Target, the acyl-CoA thioester hydrolase YbgC from Moraxella: MPNSKPIFQKNYKVYINHTDAGGIVYHANHLTFFENCRRDWLTTLGYDGYFFDLSADNHNPQSSHHAAVHFVVSHATLDYHTPLFVDDELCVTVDSYQLRPASLIIQQSIYRPNQEKAATLGMITLACVQNDGNKIRPYRLPAAFVHALQSTHANQHQGD

Starting design, a 64-residue minibinder: MRLKIELEINFIPDKDGDVEYYKIMAKVEDEKGDEWVWAANTYNPEPLEILKEKAEELAEEALS

Here is the predicted structure of the unmutated complex.
């Protein structure tokens, strides 16, 4: 369990398809748990995963290539301290974030049941991009998204 | 035991500011500080999936 209050947390069960033959989660699937957690977090803010429609393109609703704004991972650092095992019920967290003009840096942790220390720590940099189906380019974080994040931050400081 | 993995995806733009290709790197460091590194340029639209695969290969080597 986290030693401090995270911005968001959710439990995820490890299934056998996450693991090698010995029931140990592949290193890459720690990233899967982090991604699932931050997508669930963004949903609570009114954003469905990484894809959001900013109403910037209302003129062609029949197009299969809306100009969509979403995140892609541009950097990740993960510290693996202890393994995760099949049938574990993990607590995955969003611990902190930093905003940049076109990116979001998120610190996340994974805890095994009844453990005070995180099994895995992650620092994930998400680049904000515009994607029209053919080309991807950097895109500024939408003001509505920034305001949604600031509202959660203000609420967390209220009790100091 | 303890292992550190770093994944990096650099977006290389064309003259118009659209991404042309990716410069990617995966690095694994064990608790002794020994490092295993893989790097490439790729036009693949899913560079993170490449890095996940390579990082697992490096991690297996580091733990062997």
């Amino acid at each position: 369990m986290p030693n401090s209050k995270p911005i968001f947390q959710k439990n995820y069960k490890v299934y056998i398809n996450h693991t090698d033959a010995g029931g140990i989660v592949y290193h890459a699937n720690h990233l899967t748990f982090f991604e699932n957690c931050r997508r669930d977090w963004l949903t609570t803010l009114g954003y469905d995963g990484y894809f959001f429609d900013l109403s910037a393109d209302n003129h062609n609703p029949q197009s299969s290539h809306h100009a969509a704004v979403h995140f892609v991972v541009s950097h990740a650092t993960l510290d693996y301290h202890t393994p995760l095992f099949v049938d574990d019920e993990l607590c995955v967290t969003v611990d902190s974030y930093q905003l940049r003009p076109a990116s979001l840096i998120i610190q996340q942790s994974i805890y095994r049941p009844n453990q005070e220390k995180a099994a895995t720590l992650g620092m994930i940099t998400l680049a904000c991009v515009q994607n029209d189906g053919n080309k991807i380019r950097p895109y500024r974080l939408p003001a509505a998204f920034v305001h949604a994040l600031q509202s959660t931050h203000a609420n967390q400081h209220q009790g100091d | 035991m303890r292992l550190k993995i770093e994944l990096e995806i650099n977006f290389i733009p064309d003259k118009d500011g659209d991404v042309e290709y990716y410069k990617i790197m995966a690095k694994v460091e064990d608790e002794k500080g020994d490092e295993w590194v893989w790097a490439a340029n790729t036009y693949n639209p899913e560079p993170l999936e490449i890095l996940k695969e390579k990082a697992e290969e490096l991690a297996e080597e580091a733990l062997s």

The site ran along a target strand from Val72 to Tyr80, which the binder's first strand paired with through backbone hydrogen bonds. Beside it, the binder's helix lay against target Tyr26, His27, Ala28 and Leu31, while a binder loop reached target Lys135, Ile136 and Arg137. All structures and binding effects here were computed rather than measured, and may be mistaken.

L3A — predicted call: much worse. Binder Leu3, in the first strand, had rested against target His27 and Tyr80. Alanine kept the backbone hydrogen bond to Tyr80 but reached neither ring, which suggested that strand pairing needed the support of side-chain packing here.

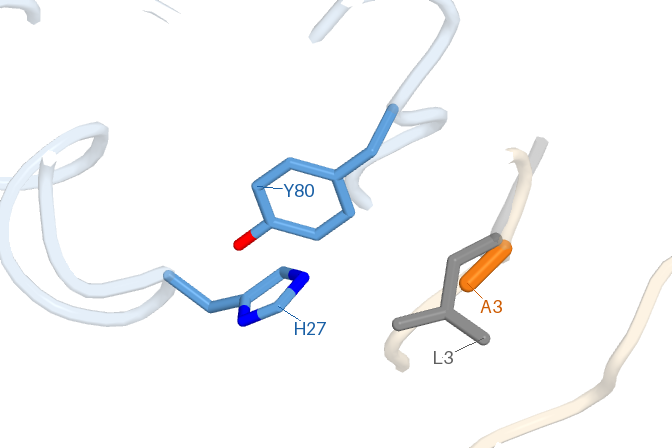
L3A beside target His27 and Tyr80, with the old side chain gray, the new one orange and target residues blue. Throughout, dashed lines are the polar contacts of just the one model drawn; the description keeps to bonds found in a majority of the models.

Judged against the parent, still the starting design, F11Y greatly diminished predicted binding. Binder Phe11, further along the strand, had contacted target Val72, Ser74 and Ala127. Tyrosine traded Ala127 for target Ile136 and hydrogen-bonded to the backbone of target Val73, and the pose shifted. Accommodating a hydroxyl in this largely nonpolar patch probably cost more than the new bond returned.

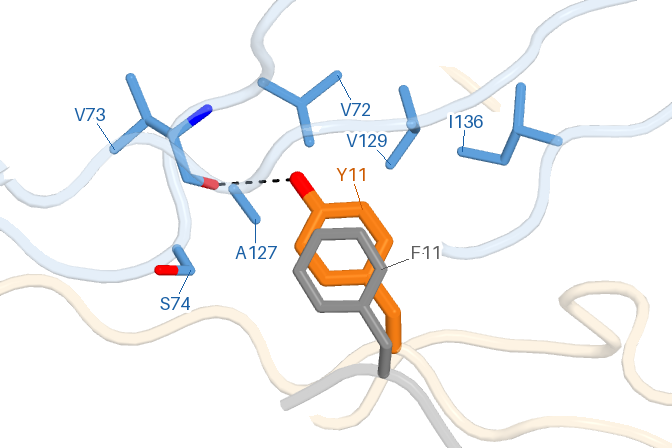
F11Y among target Val72, Val73, Ser74, Ala127, Val129 and Ile136.

Note on V19F: modelled binding went down sharply. In the binder's loop, phenylalanine still touched target Ile136 but lost the backbone hydrogen bond that Val19 had made to it. Binder Ile9 and Phe11 lost their packing against target Ser74, and Phe11 left target Ala127 for Ile136. Although binder Leu48 gained target Leu31, the larger ring seemed to unsettle the surrounding fit.

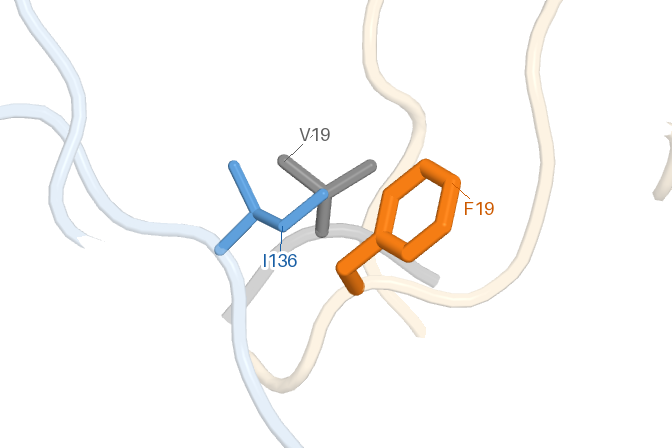
V19F beside target Ile136.

A59N — computed call: much worse. Both side chains at this helix position touched target His27. With asparagine, however, binder Glu56 lost its packing and side-chain hydrogen bond to that histidine, and binder Asp16 lost its backbone hydrogen bond with target Arg137. The larger, polar residue may have crowded the arrangement around His27.

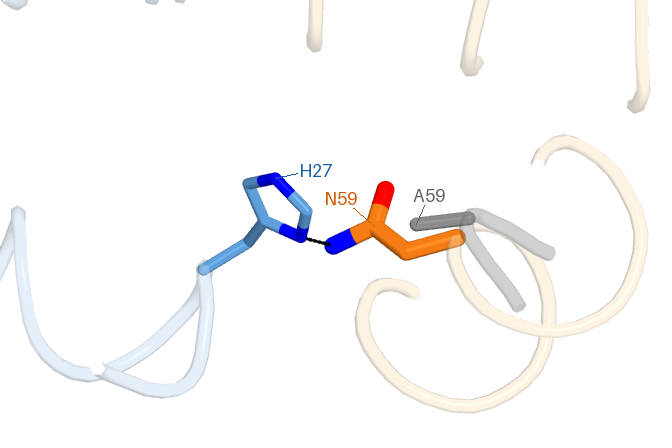
A59N beside target His27.

Relative to the parent, G17W gave far weaker predicted binding. Binder Gly17 had only grazed target Arg137 and Pro138, whereas tryptophan held no lasting contact and the binder sat differently. The loop may have depended on glycine's small size or its access to unusual backbone angles.

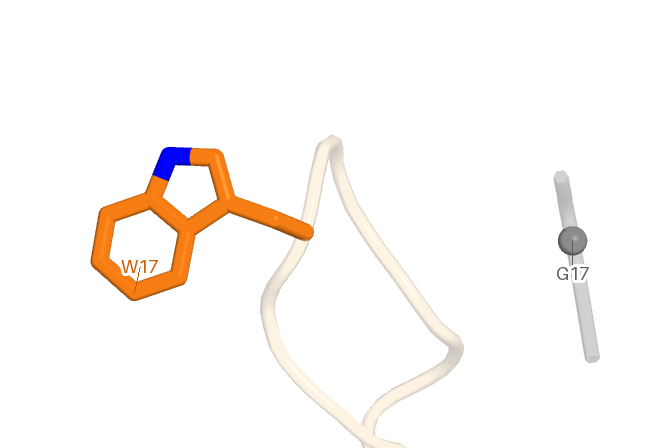
G17W, with the parent overlaid on the variant's pose.

Note on L63F: predicted binding stayed about level, and the edit was not kept. Either residue at this end of the binder's helix merely brushed target His27. A salt bridge appeared between binder Arg2 and target Asp79, without evident benefit.

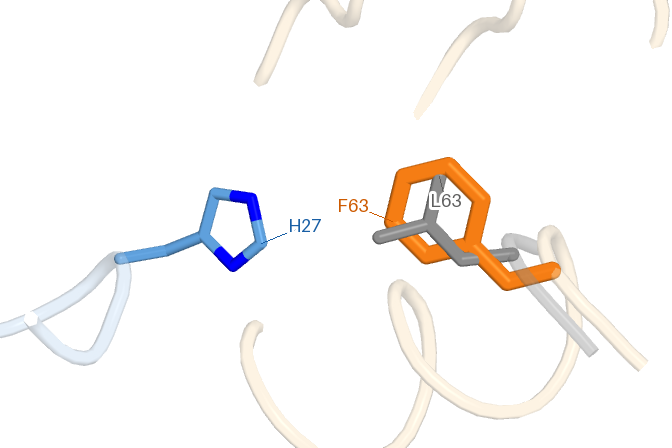
L63F near target His27.

L7I — predicted call: no real difference. Isoleucine preserved the binder strand's backbone hydrogen bond with target Ala76 and added packing against that residue. A similarly sized aliphatic side chain appeared to serve equally well, and the parent retained Leu7.

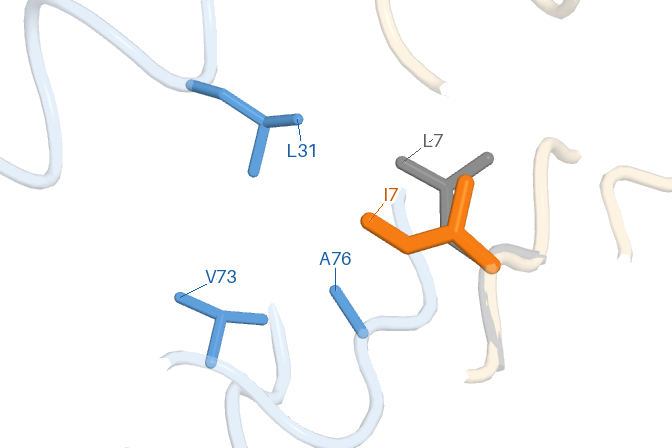
L7I among target Leu31, Val73 and Ala76.

Judged against the parent, L7Y severely reduced modelled binding. The backbone bond to target Ala76 disappeared, tyrosine found no stable partner, and the binder adopted another pose. Since isoleucine had been tolerated, the likely problem was fitting a long, polar-tipped ring into space suited to a smaller aliphatic group.

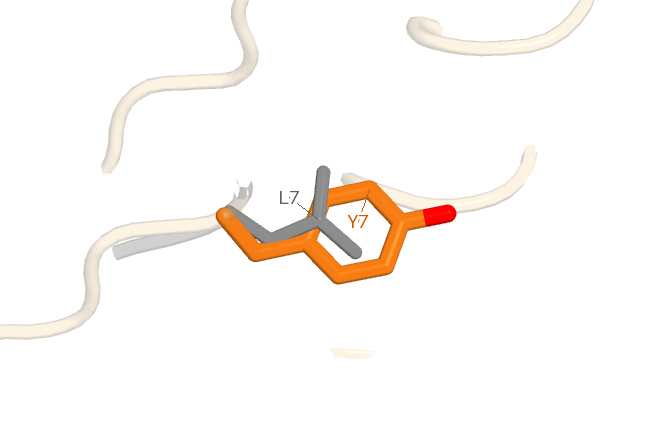
L7Y, with the parent overlaid on the variant's pose.

Note on M1S: predicted binding went up, and this variant became the parent. At the binder's N-terminus, both methionine and serine made only glancing contact with target Tyr80 and His81. The contacts did not explain the gain.

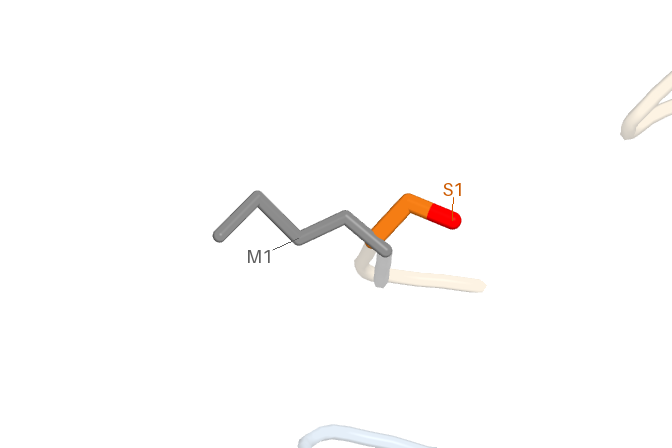
Close-up of M1S in the binder.

E6K — computed call: much worse than the new parent. Binder Glu6, in the paired strand, had lain against target His75 and hydrogen-bonded to it. With lysine, the binder could not be placed reliably. Lysine reverses the charge and cannot accept a hydrogen bond as glutamate does, so losing that interaction was a plausible cause.

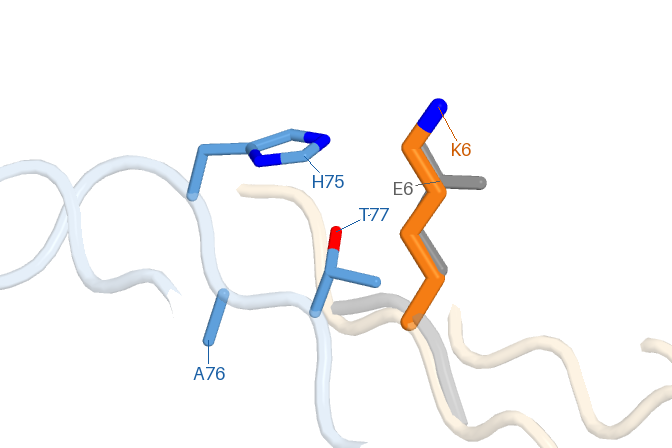
E6K overlaid on the parent's pose, beside target His75, Ala76 and Thr77.

Compared with the parent, E56K also greatly diminished expected binding. From the binder's helix, Glu56 had contacted target Tyr26 and His27, hydrogen-bonding to the His27 side chain and the backbone of target His27 and Ala28. A carboxylate suits the exposed amide groups at the start of a helix, and lysine presumably could not fill that role. The variant yielded no dependable pose to confirm this.

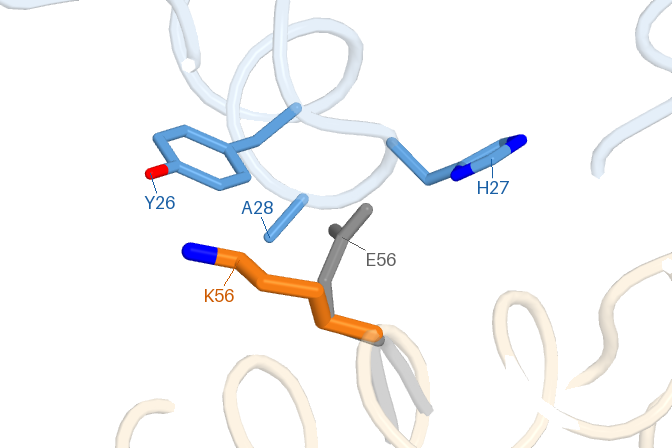
E56K overlaid on the parent's pose, beside target Tyr26, His27 and Ala28.

Note on G17M: modelled binding fell steeply. The binder loop's faint contact from this position to target Arg137 and Pro138 gave way to no steady contact, and the pose changed. A flexible side chain thus fared like the rigid tryptophan, strengthening the inference that the loop needed glycine.

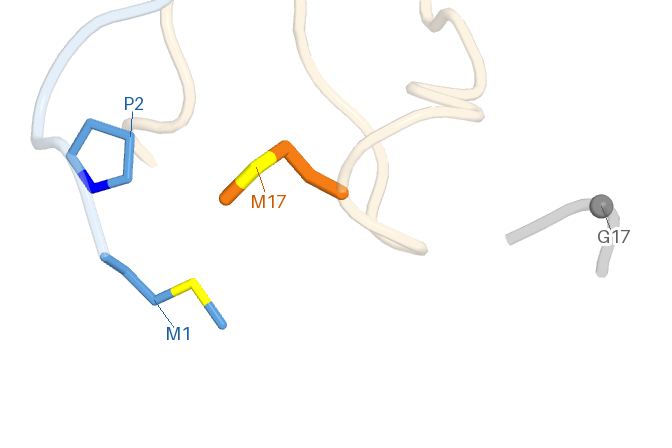
G17M, with the parent overlaid on the variant's pose and target Met1 and Pro2 drawn.

P13F — predicted call: better. Binder Pro13, late in the first strand, had made no consistent contact, while phenylalanine settled against target Pro138. Aromatic rings pack well on proline, and removing a proline may also have eased the binder's strand; this step could not separate the two effects. The edit joined M1S in the parent.

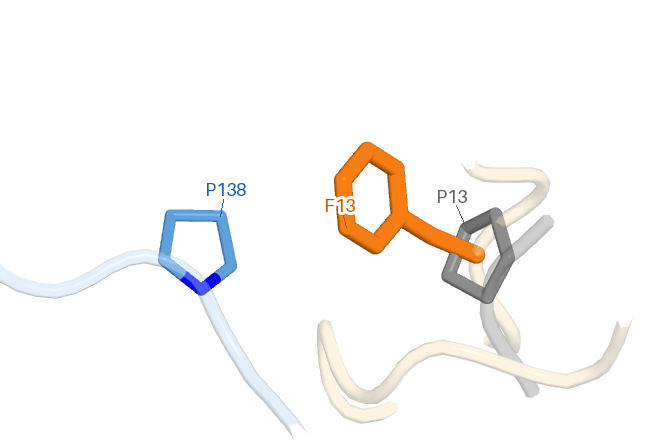
P13F beside target Pro138.

Judged against that parent, S1Y left predicted binding essentially unchanged. Tyrosine, like serine, only skimmed target Tyr80 and His81, so the extra bulk at the binder's terminus apparently found little to engage. Serine stayed.

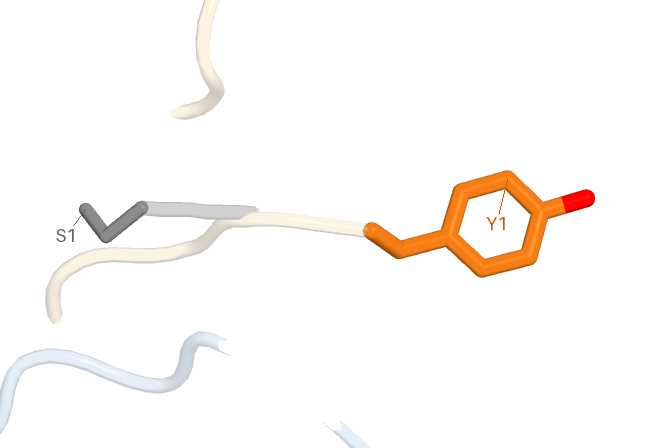
S1Y, with the parent overlaid on the variant's pose.

Note on I9A: computed binding dropped a long way. Alanine retained the binder strand's backbone hydrogen bond and packing with target Ser74, and binder Arg2 gained a hydrogen bond to target His81, so the contacts did not account for the loss. Isoleucine's greater nonpolar bulk or stronger preference for strands may have mattered.

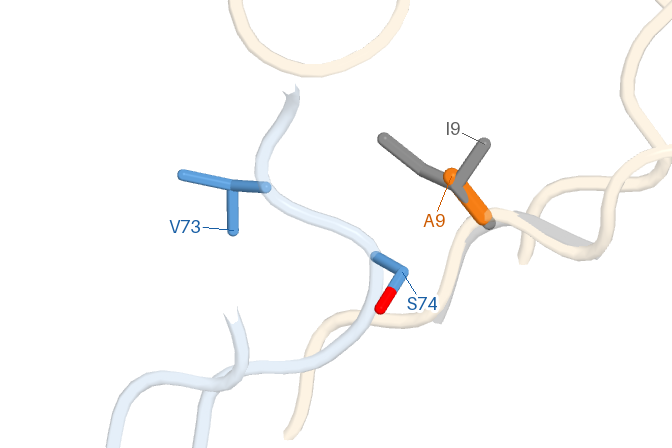
I9A beside target Val73 and Ser74.

E8R — predicted call: better. Binder Glu8 had leaned on target His75 from the paired strand, and arginine kept that packing while adding a hydrogen bond to it. Its long reach and donor groups probably suited a histidine already engaged by binder Glu6. The edit was carried forward.

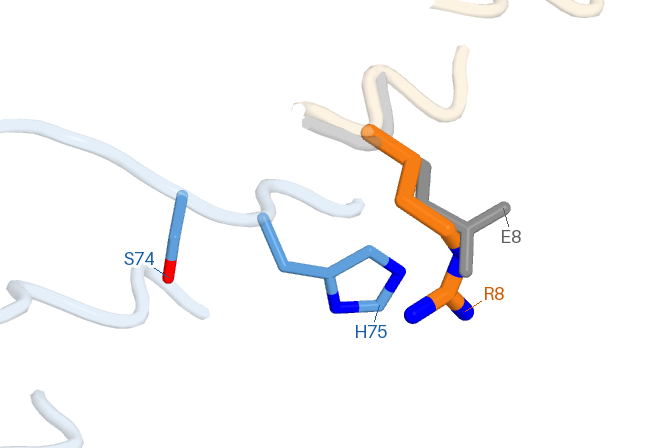
E8R beside target Ser74 and His75.

Set against the updated parent, I5Q gave much poorer modelled binding. Binder Ile5 had nestled among target His27, Leu78 and Tyr80, with a backbone hydrogen bond to Leu78. Glutamine maintained none of these contacts, and the binder moved to a different pose. A polar amide was probably ill suited to this cluster of rings and aliphatic carbon.

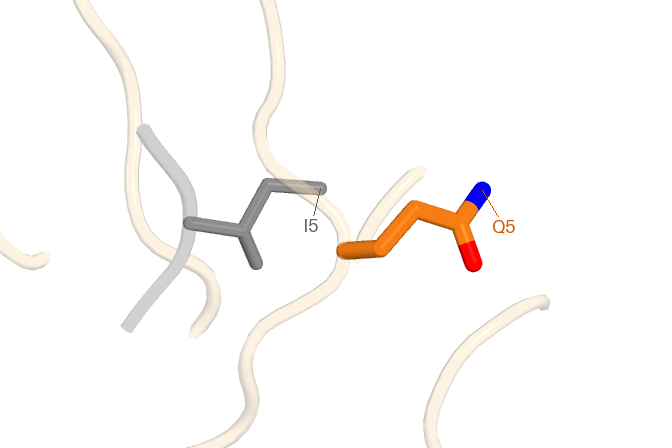
I5Q, with the parent overlaid on the variant's pose.

The best design overall was M1S/E8R/P13F, with a confidently modelled interface and far better predicted binding than the start: SRLKIELRINFIFDKDGDVEYYKIMAKVEDEKGDEWVWAANTYNPEPLEILKEKAEELAEEALS

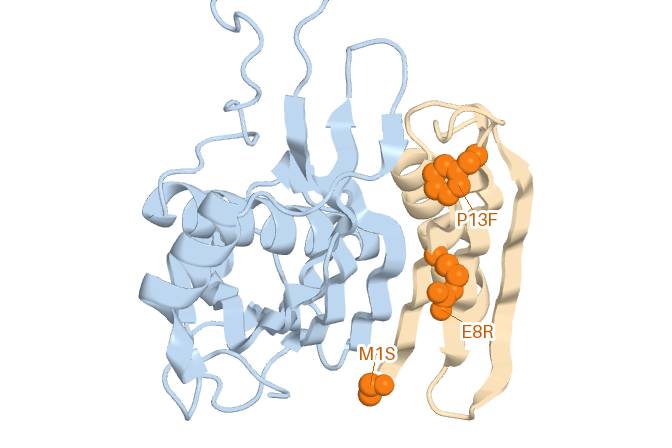
The whole final complex, with the target pale blue, the binder pale orange and the M1S/E8R/P13F side chains as orange spheres.

The predictions favored a binder strand paired with target Ser74, Ala76, Leu78 and Tyr80 and supported by nonpolar side chains. These were binder Leu3 and Ile5 against target His27 and Tyr80, leucine or isoleucine at position 7, isoleucine at 9, and phenylalanine at 11 against target Val72, Ala127 and Val129. Binder Phe13 extended this surface to target Pro138, while target His75 was best served by hydrogen-bonding partners, binder Glu6 and Arg8. In the binder's helix, the preference was for acidic Glu56 at target His27 and Ala28, with small Ala59 alongside. In its loop, it was for Gly17 and for Val19 paired with target Ile136. Serine at binder position 1 was preferred to methionine for unclear reasons, and tyrosine did about as well.

The predictions disfavored trimming binder positions 3 or 9 to alanine, adding polarity at 5 or 11, introducing the larger side chains tried at 7, 17, 19 or 59, and placing lysine at 6 or 56. Aromatic replacements for binder Ser1 and Leu63, on the fringe of the site, brought no expected gain.